# Designing a minibinder for a Mycetocola head-tail adaptor protein

The target is a head-tail adaptor protein from Mycetocola: MTRRVSETADWFRFVSGGEDPHGQPIGSFAPAAPLPVLAVEEMTSTQPRTPGHDRLIRTATVYVPADSELSVHDRVSLRGRTYAVESEPRSWWHPSMGPMGMVVDLRHVQG

The starting binder is: SKKEEKKEIKELISLLEQIAKNAKNAKEALMLVKFAIRQLGQSKDPFLRKLAKELMKLVKKAVKKAEKKGEEIKMKDVKKLISKLIKVLKKQ

Modelled complex:
């Protein structure tokens, strides 16, 4: 069994420039910064067919250090794929061991 | 030592209970269970490393069972897995 997996992803902080007329965020991404990743669970599903199309839906959940500064709309490049941070990172802690890390839900970015 | 082994096992049981209680969904729970077992597997104590391998075999078996049914593992199945892992740990 391998020791504690520690890999480094690229983190791209979203820098807001406001919203378009439909309420969608407008902005750009800061240059890549390293993000330690303590654990990863990737999920790929082939969803029920849209007529004429097979669609791959890829999500991932990652466990990152407690001091990570990820937020919603940031992007993470991991294992050759770019993901958007889908939801507010959740702090995970243990009553006797203190802060342990944060769980972050990621969704593959599609065109 | 035997005393140190018991402490490590007790901490892992507590962590597994927290995962079962607090994880948002099966994917998160499974990720954290695997992480916790891998932490045990990095021990300098050969007994704990062997125990971690045994626990990981149980995790892989549960995942394969769900995959053979063509289903994603469900939270109730991960909770059953956690209960099984805790039972093994308590026998040590």
């Amino acid at each position: 069994m391998t020791r504690r997996v520690s890999e480094t992803a690229d983190w791209f902080r979203f820098v807001s420039g406001g919203e378009d007329p439909h309420g969608q965020p407008i902005g750009s991404f800061a240059p890549a910064a390293p993000l330690p990743v303590l654990a990863v669970e990737e999920m790929t599903s082939t969803q029920p067919r849209t007529p004429g199309h097979d669609r791959l839906i890829r999500t991932a959940t990652v466990y990152v250090p407690a001091d990570s500064e990820l937020s919603v709309h940031d992007r993470v490049s991991l294992r050759g794929r770019t993901y958007a941070v889908e939801s507010e990172p959740r702090s995970w802690w243990h009553p006797s061991m203190g802060p342990m890390g944060m769980v972050v839900d990621l969704r593959h970015v599609q065109g | 030592s035997k005393k140190e082994e018991k402490k490590e096992i007790k901490e892992l049981i507590s962590l597994l209970e927290q995962i079962a209680k607090n994880a948002k969904n099966a994917k998160e729970a499974l990720m954290l269970v695997k992480f916790a077992i891998r932490q045990l597997g990095q021990s300098k104590d050969p007994f704990l490393r062997k125990l971690a391998k045994e626990l990981m075999k149980l995790v892989k078996k549960a995942v394969k069972k769900a995959e053979k049914k063509g289903e994603e593992i469900k939270m109730k199945d991960v909770k059953k897995l956690i209960s099984k892992l805790i039972k093994v740990l308590k026998k040590q």

Every structure and outcome here is a computed prediction, and none rests on measured binding.

## The binder's helices and the target's strands

Binder E11, in helix 1, grazes target M97, while K53, in helix 3, makes no lasting contact. Would a design with E11D and K53R bind less well than its parent sequence, the best design so far?

No, it is predicted to bind about as well, and neither replacement is kept. D11 hydrogen-bonds to target S96 and the H94 backbone, but binder S14 loses its bond to H94, so the changes may cancel.

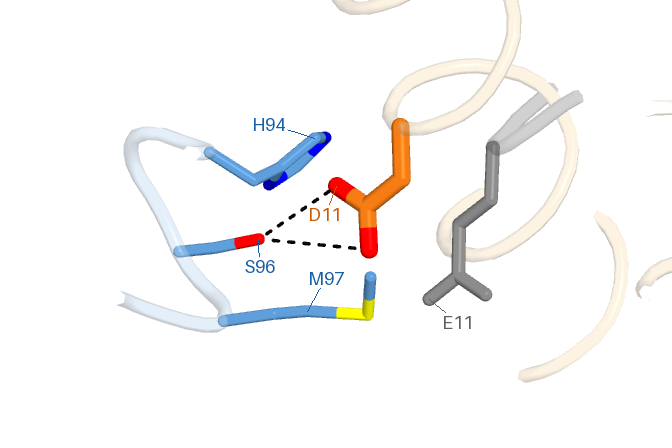
E11D beside target H94, S96 and M97, with the old side chain gray, the new one orange and target residues blue. Only one of the repeated predictions is pictured each time, with dashes for its possible hydrogen bonds; some don't hold up in repeat predictions, and the text doesn't count them.

Binder loop residue K24 rests on target R90 and forms a salt bridge with D105; Q42, in helix 2, touches target R4. Do K24A and Q42R make the binder less effective?

No, it is predicted to be about equally effective, so the parent sequence stays. A24 still touches R90, and R42 lies against the similarly charged R4. The lost salt bridge appears dispensable here.

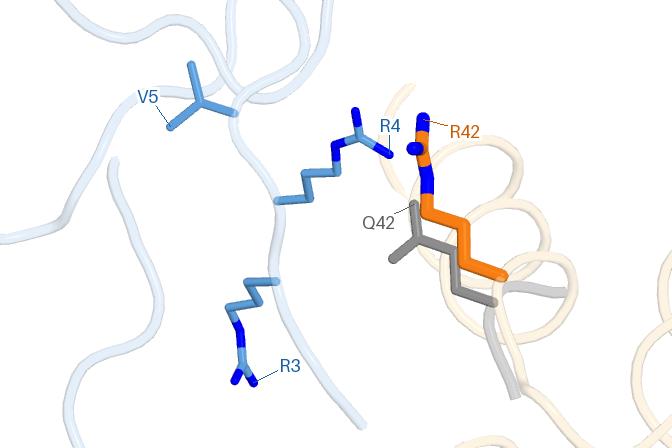
Q42R beside target R3, R4 and V5.

Binder R38, in helix 2, only brushes target A39. How does R38F alter the interaction?

The predicted interaction is diminished, and the replacement is dropped. F38 merely grazes target S6, while binder S14 and K24 lose contacts with target H94 and R90, respectively. The ring probably finds nowhere to bury itself.

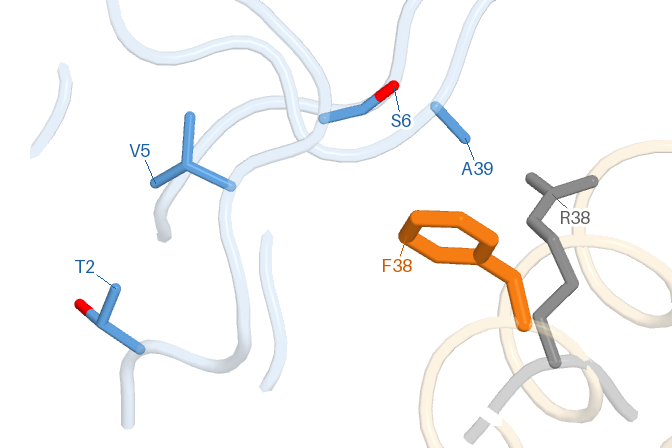
R38F with target T2, V5, S6 and A39.

Binder M31, in helix 2, lies across target strand residues A39 to E41, T61 to Y63, and V103. Would the M31L design bind better or worse?

Neither: predicted binding is about the same, and methionine stays. Leucine misses Y63 and V103 but covers the rest of the patch, which apparently suffices.

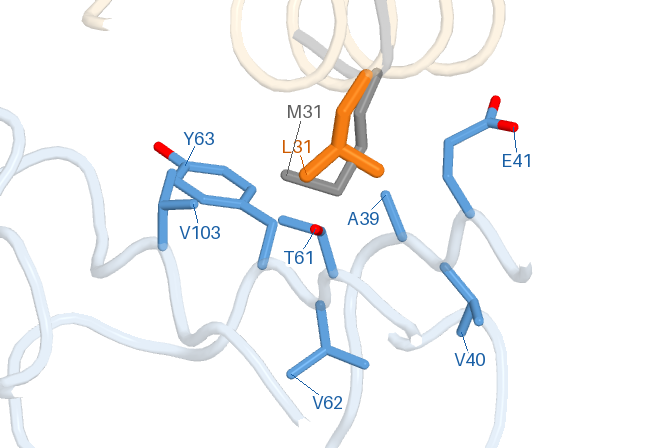
M31L with target A39 to E41, T61 to Y63, and V103.

Binder E28, in helix 2, forms a salt bridge with target R90 and touches V103. Would the E28Q design bind less well?

Yes, it is predicted to bind far less well and is discarded. No reliable bound arrangement emerges. Glutamine is similar in size but neutral, which suggests that the charge pairing with R90 anchors the binder.

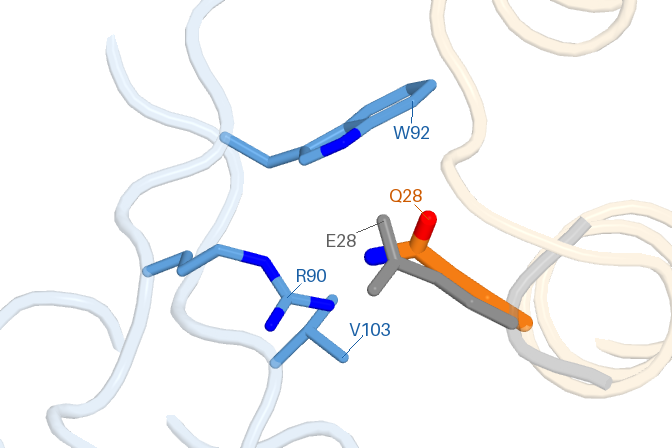
E28Q with target R90, W92 and V103.

Binder K27, in helix 2, lies against target E41 and M43 and hydrogen-bonds to T59. Does K27Q make the binder less effective?

No, it is predicted to be more effective and becomes the parent sequence. Q27 still touches E41 and M43 and now hydrogen-bonds to target T61 and the E41 backbone. An amide can both donate and accept hydrogen bonds, which probably suits these strands.

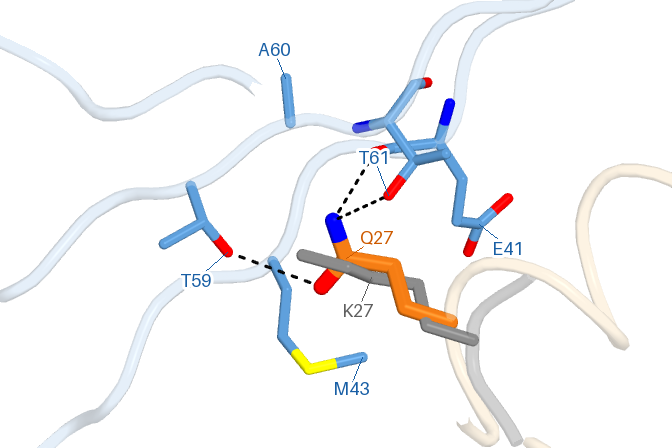
K27Q among target E41, M43, T59 and T61.

## Around target W92, Y63 and M43

Binder N22, in helix 1, touches target W92, and F35, in helix 2, covers target R3, L38, A39 and Y63. How do N22Y and F35V alter the interaction?

They weaken the predicted interaction and are not kept. Y22 still meets W92, but V35 only skims A39. Valine may be too short, although the two effects cannot be separated.

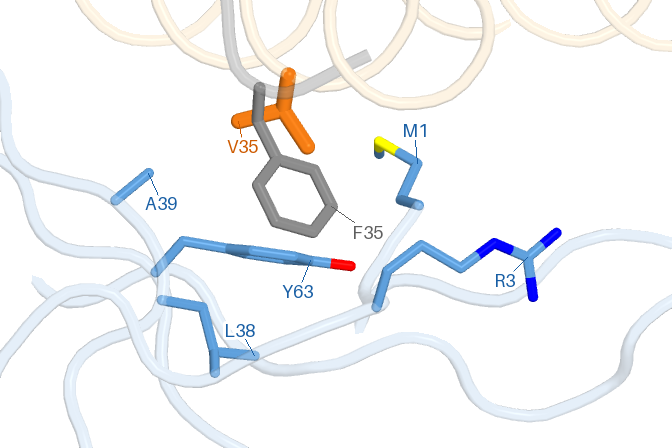
F35V with target R3, L38, A39 and Y63.

Binder Q18, in helix 1, touches target W92 and hydrogen-bonds to the W93 backbone; binder loop residue E72 rests on target M43. Would Q18H with E72N bind better or worse?

Predicted binding is far better, and both replacements enter the parent sequence. H18 keeps the old contacts and adds target H94 and P95, while N72 adds a hydrogen bond to the target's T44 backbone. Both the ring's fit against the loop and the neutral amide may contribute.

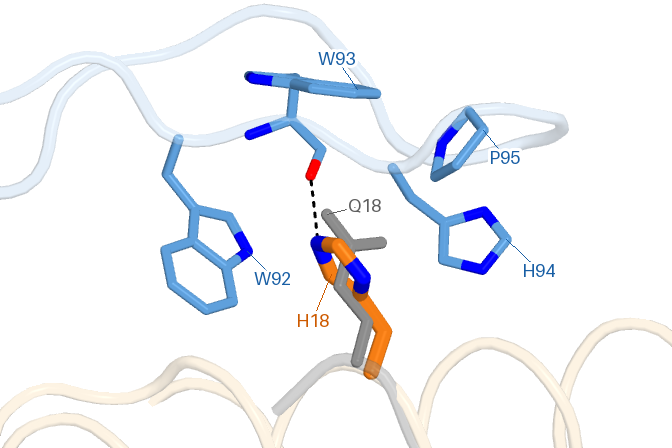
Q18H beside target W92, W93, H94 and P95.

In binder helix 2, L30 touches target E41, and L32 sits against target Y63 and W92. Would a design with L30D and L32K bind less well?

Yes, far less well by prediction, so both leucines stay. The binder cannot be placed with confidence. Aspartate may repel E41, and lysine would bring a charge into a hydrophobic patch; either could be responsible.

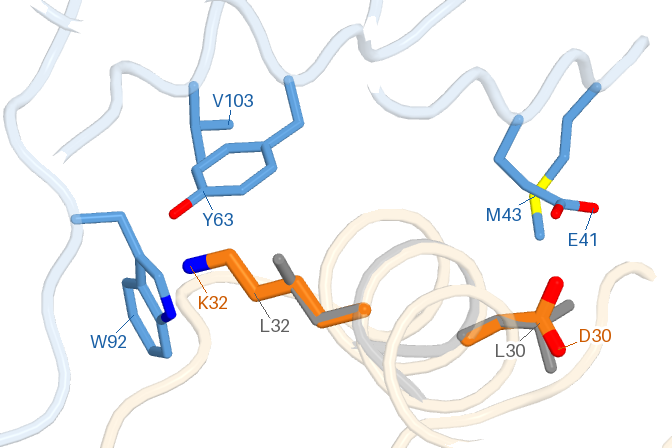
L30D and L32K laid onto the earlier design's pose, with target E41, Y63 and W92.

Binder M31 spans the target's strands, and binder N72 contacts target M43 and T44. Do M31F and N72H make the binder less effective?

Yes, it is predicted to be far less effective, and the pair is dropped. F31 misses target V40 and V103, H72 has no stable partner, and binder Q27 loses its bonds to the target backbone. A rigid ring at 31 may fit poorly, but the loss at 72 could also matter.

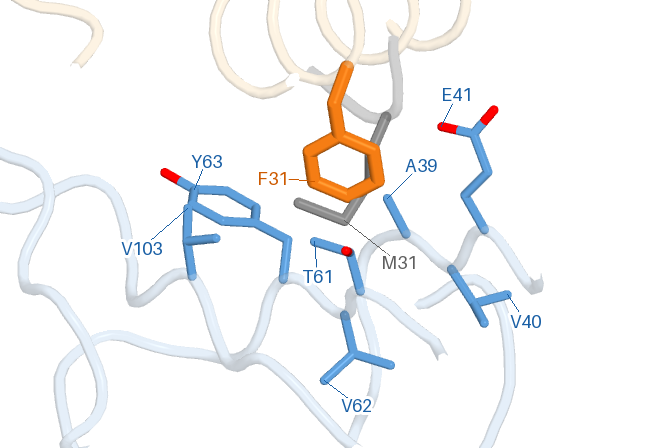
M31F with target A39 to E41, T61 to Y63, and V103.

Binder E28 pairs with target R90, and both it and binder M31 touch target V103. How do E28I and M31L alter the interaction?

The predicted interaction is greatly diminished, leaving the parent sequence unchanged. No dependable pose is found. Because M31L alone is tolerated in an earlier design, losing the carboxylate at 28 is the likelier cause, as with E28Q.

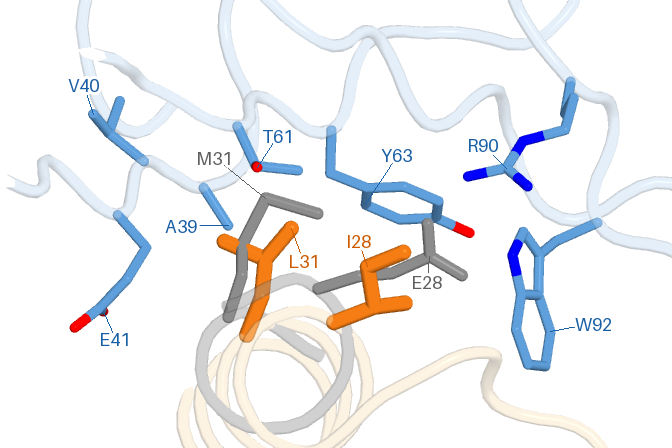
E28I and M31L with target E41, T61, Y63, R90 and W92.

In binder helix 2, L32 meets target Y63 and W92, and Q39 touches target M1 and R3. Would L32F with Q39M bind better or worse?

Predicted binding is far worse, and the design is set aside. F32 touches target W92 and V103 but not Y63, while M39 keeps the old partners. The binder shifts, and its H18 and N22 lose W92. That shift may explain the result, though neither replacement is tested alone.

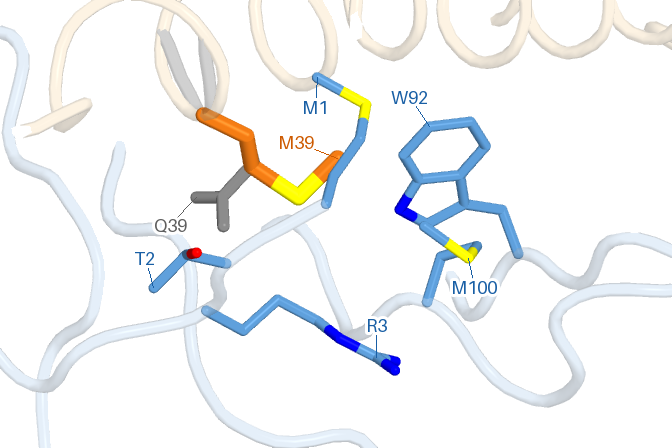
Q39M near target M1, T2 and R3, with the old binder laid onto the new pose.

## The binder's loops and helix 2

Binder loop residues A23 and I73 lightly brush target W92 and M43, respectively. Would a design with A23I and I73V bind less well?

Yes, it is expected to bind far less well and is not kept. Neither new side chain holds a contact, and the binder moves, taking its H18 and N22 off W92. The faint original contacts do not explain so large an effect.

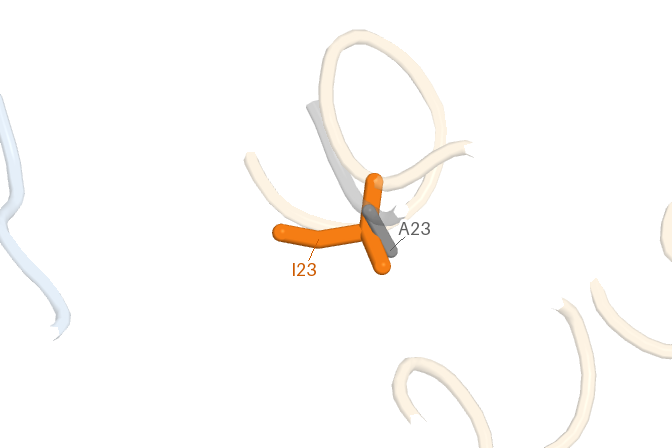
A23I, with the old binder laid onto the new pose and no target residue near enough to draw.

Binder Q39 lies against target M1 and R3, while binder N72 touches target M43 and bonds to the T44 backbone. Do Q39E and N72E make the binder less effective?

Yes, predicted binding weakens, so both amides stay. E39 only skims target T2, R3 and R4, forming no salt bridge, and E72 loses the T44 bond. Acids may suit these sites less well because they cost more to desolvate.

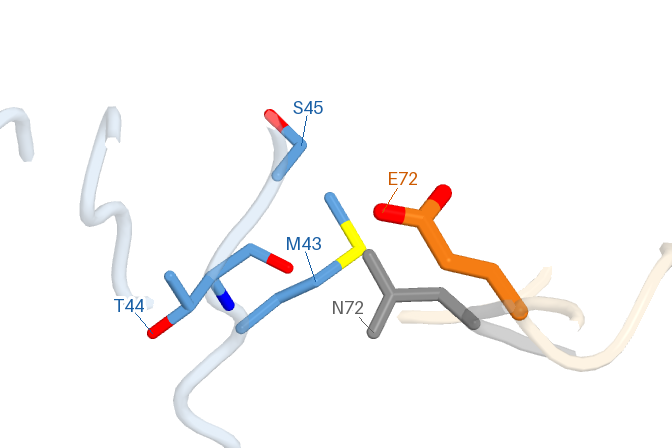
N72E beside target M43, T44 and S45.

Binder L32 touches target Y63 and W92, and one turn along, F35 covers target R3, L38, A39 and Y63. How do L32F and F35L alter the interaction?

The predicted interaction is enhanced, and this becomes the parent sequence. F32 contacts target Y63, W92, M97 and V103, while L35 meets A39, Y63 and M97. Since L32F fares badly alongside Q39M with F35 present, the smaller residue at 35 may make room for the ring.

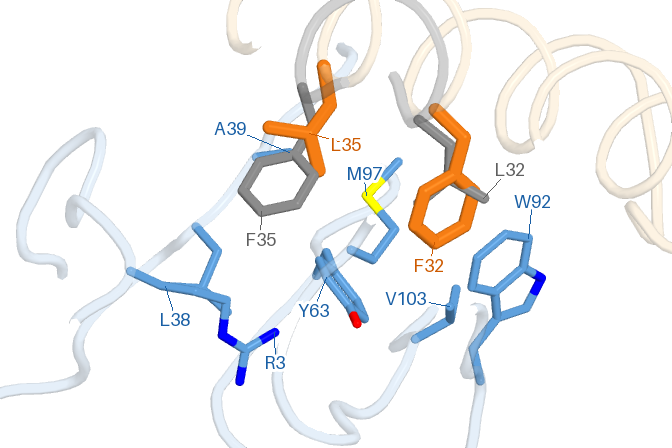
L32F and F35L with target A39, Y63, W92, M97 and V103.

In this parent sequence, binder N72 simply rests on target M43. Would N72E alone bind better or worse?

It is predicted to bind worse, and asparagine stays. E72 only grazes target M43, T44 and S45, and binder K24 loses its salt bridge to target D105. The parent lacks the T44 bond, so asparagine's advantage may lie in being short and neutral.

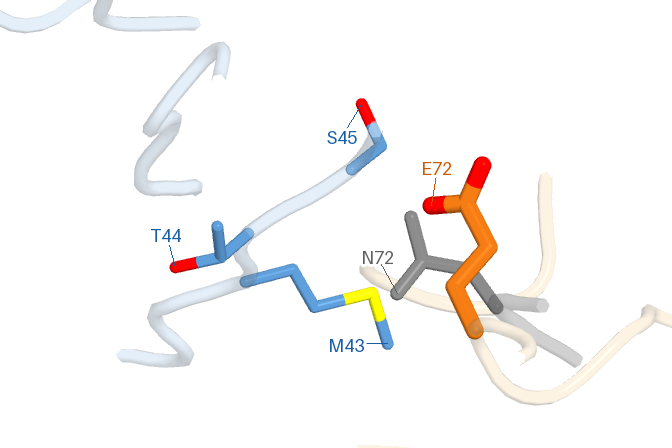
N72E with target M43, T44 and S45.

## The whole interface

The best design carries Q18H, K27Q, L32F, F35L and E72N and is predicted to bind far better than the start: SKKEEKKEIKELISLLEHIAKNAKNAQEALMFVKLAIRQLGQSKDPFLRKLAKELMKLVKKAVKKAEKKGENIKMKDVKKLISKLIKVLKKQ

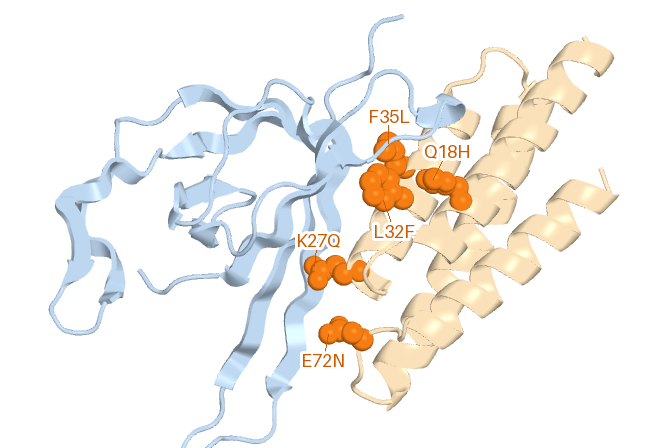
The final complex, with the target pale blue, the binder pale orange and side chains that differ from the start as orange spheres.

The predictions favor a binder whose helix 2 offers glutamate at 28 for target R90, glutamine at 27 to hydrogen-bond with the strands, and methionine or leucine at 31. They also favor two pairs: phenylalanine at 32 with leucine at 35 over target Y63, W92 and M97, and histidine at 18 against target W92 to H94 with asparagine at 72 beside target M43.

They disfavor removing the charge at binder position 28, phenylalanine at 38 and glutamate at 72. Less certainly, because the replacements come in pairs, they argue against charges at 30 and 32, a ring at 31, valine at 35, and altering binder loop residues 23 and 73.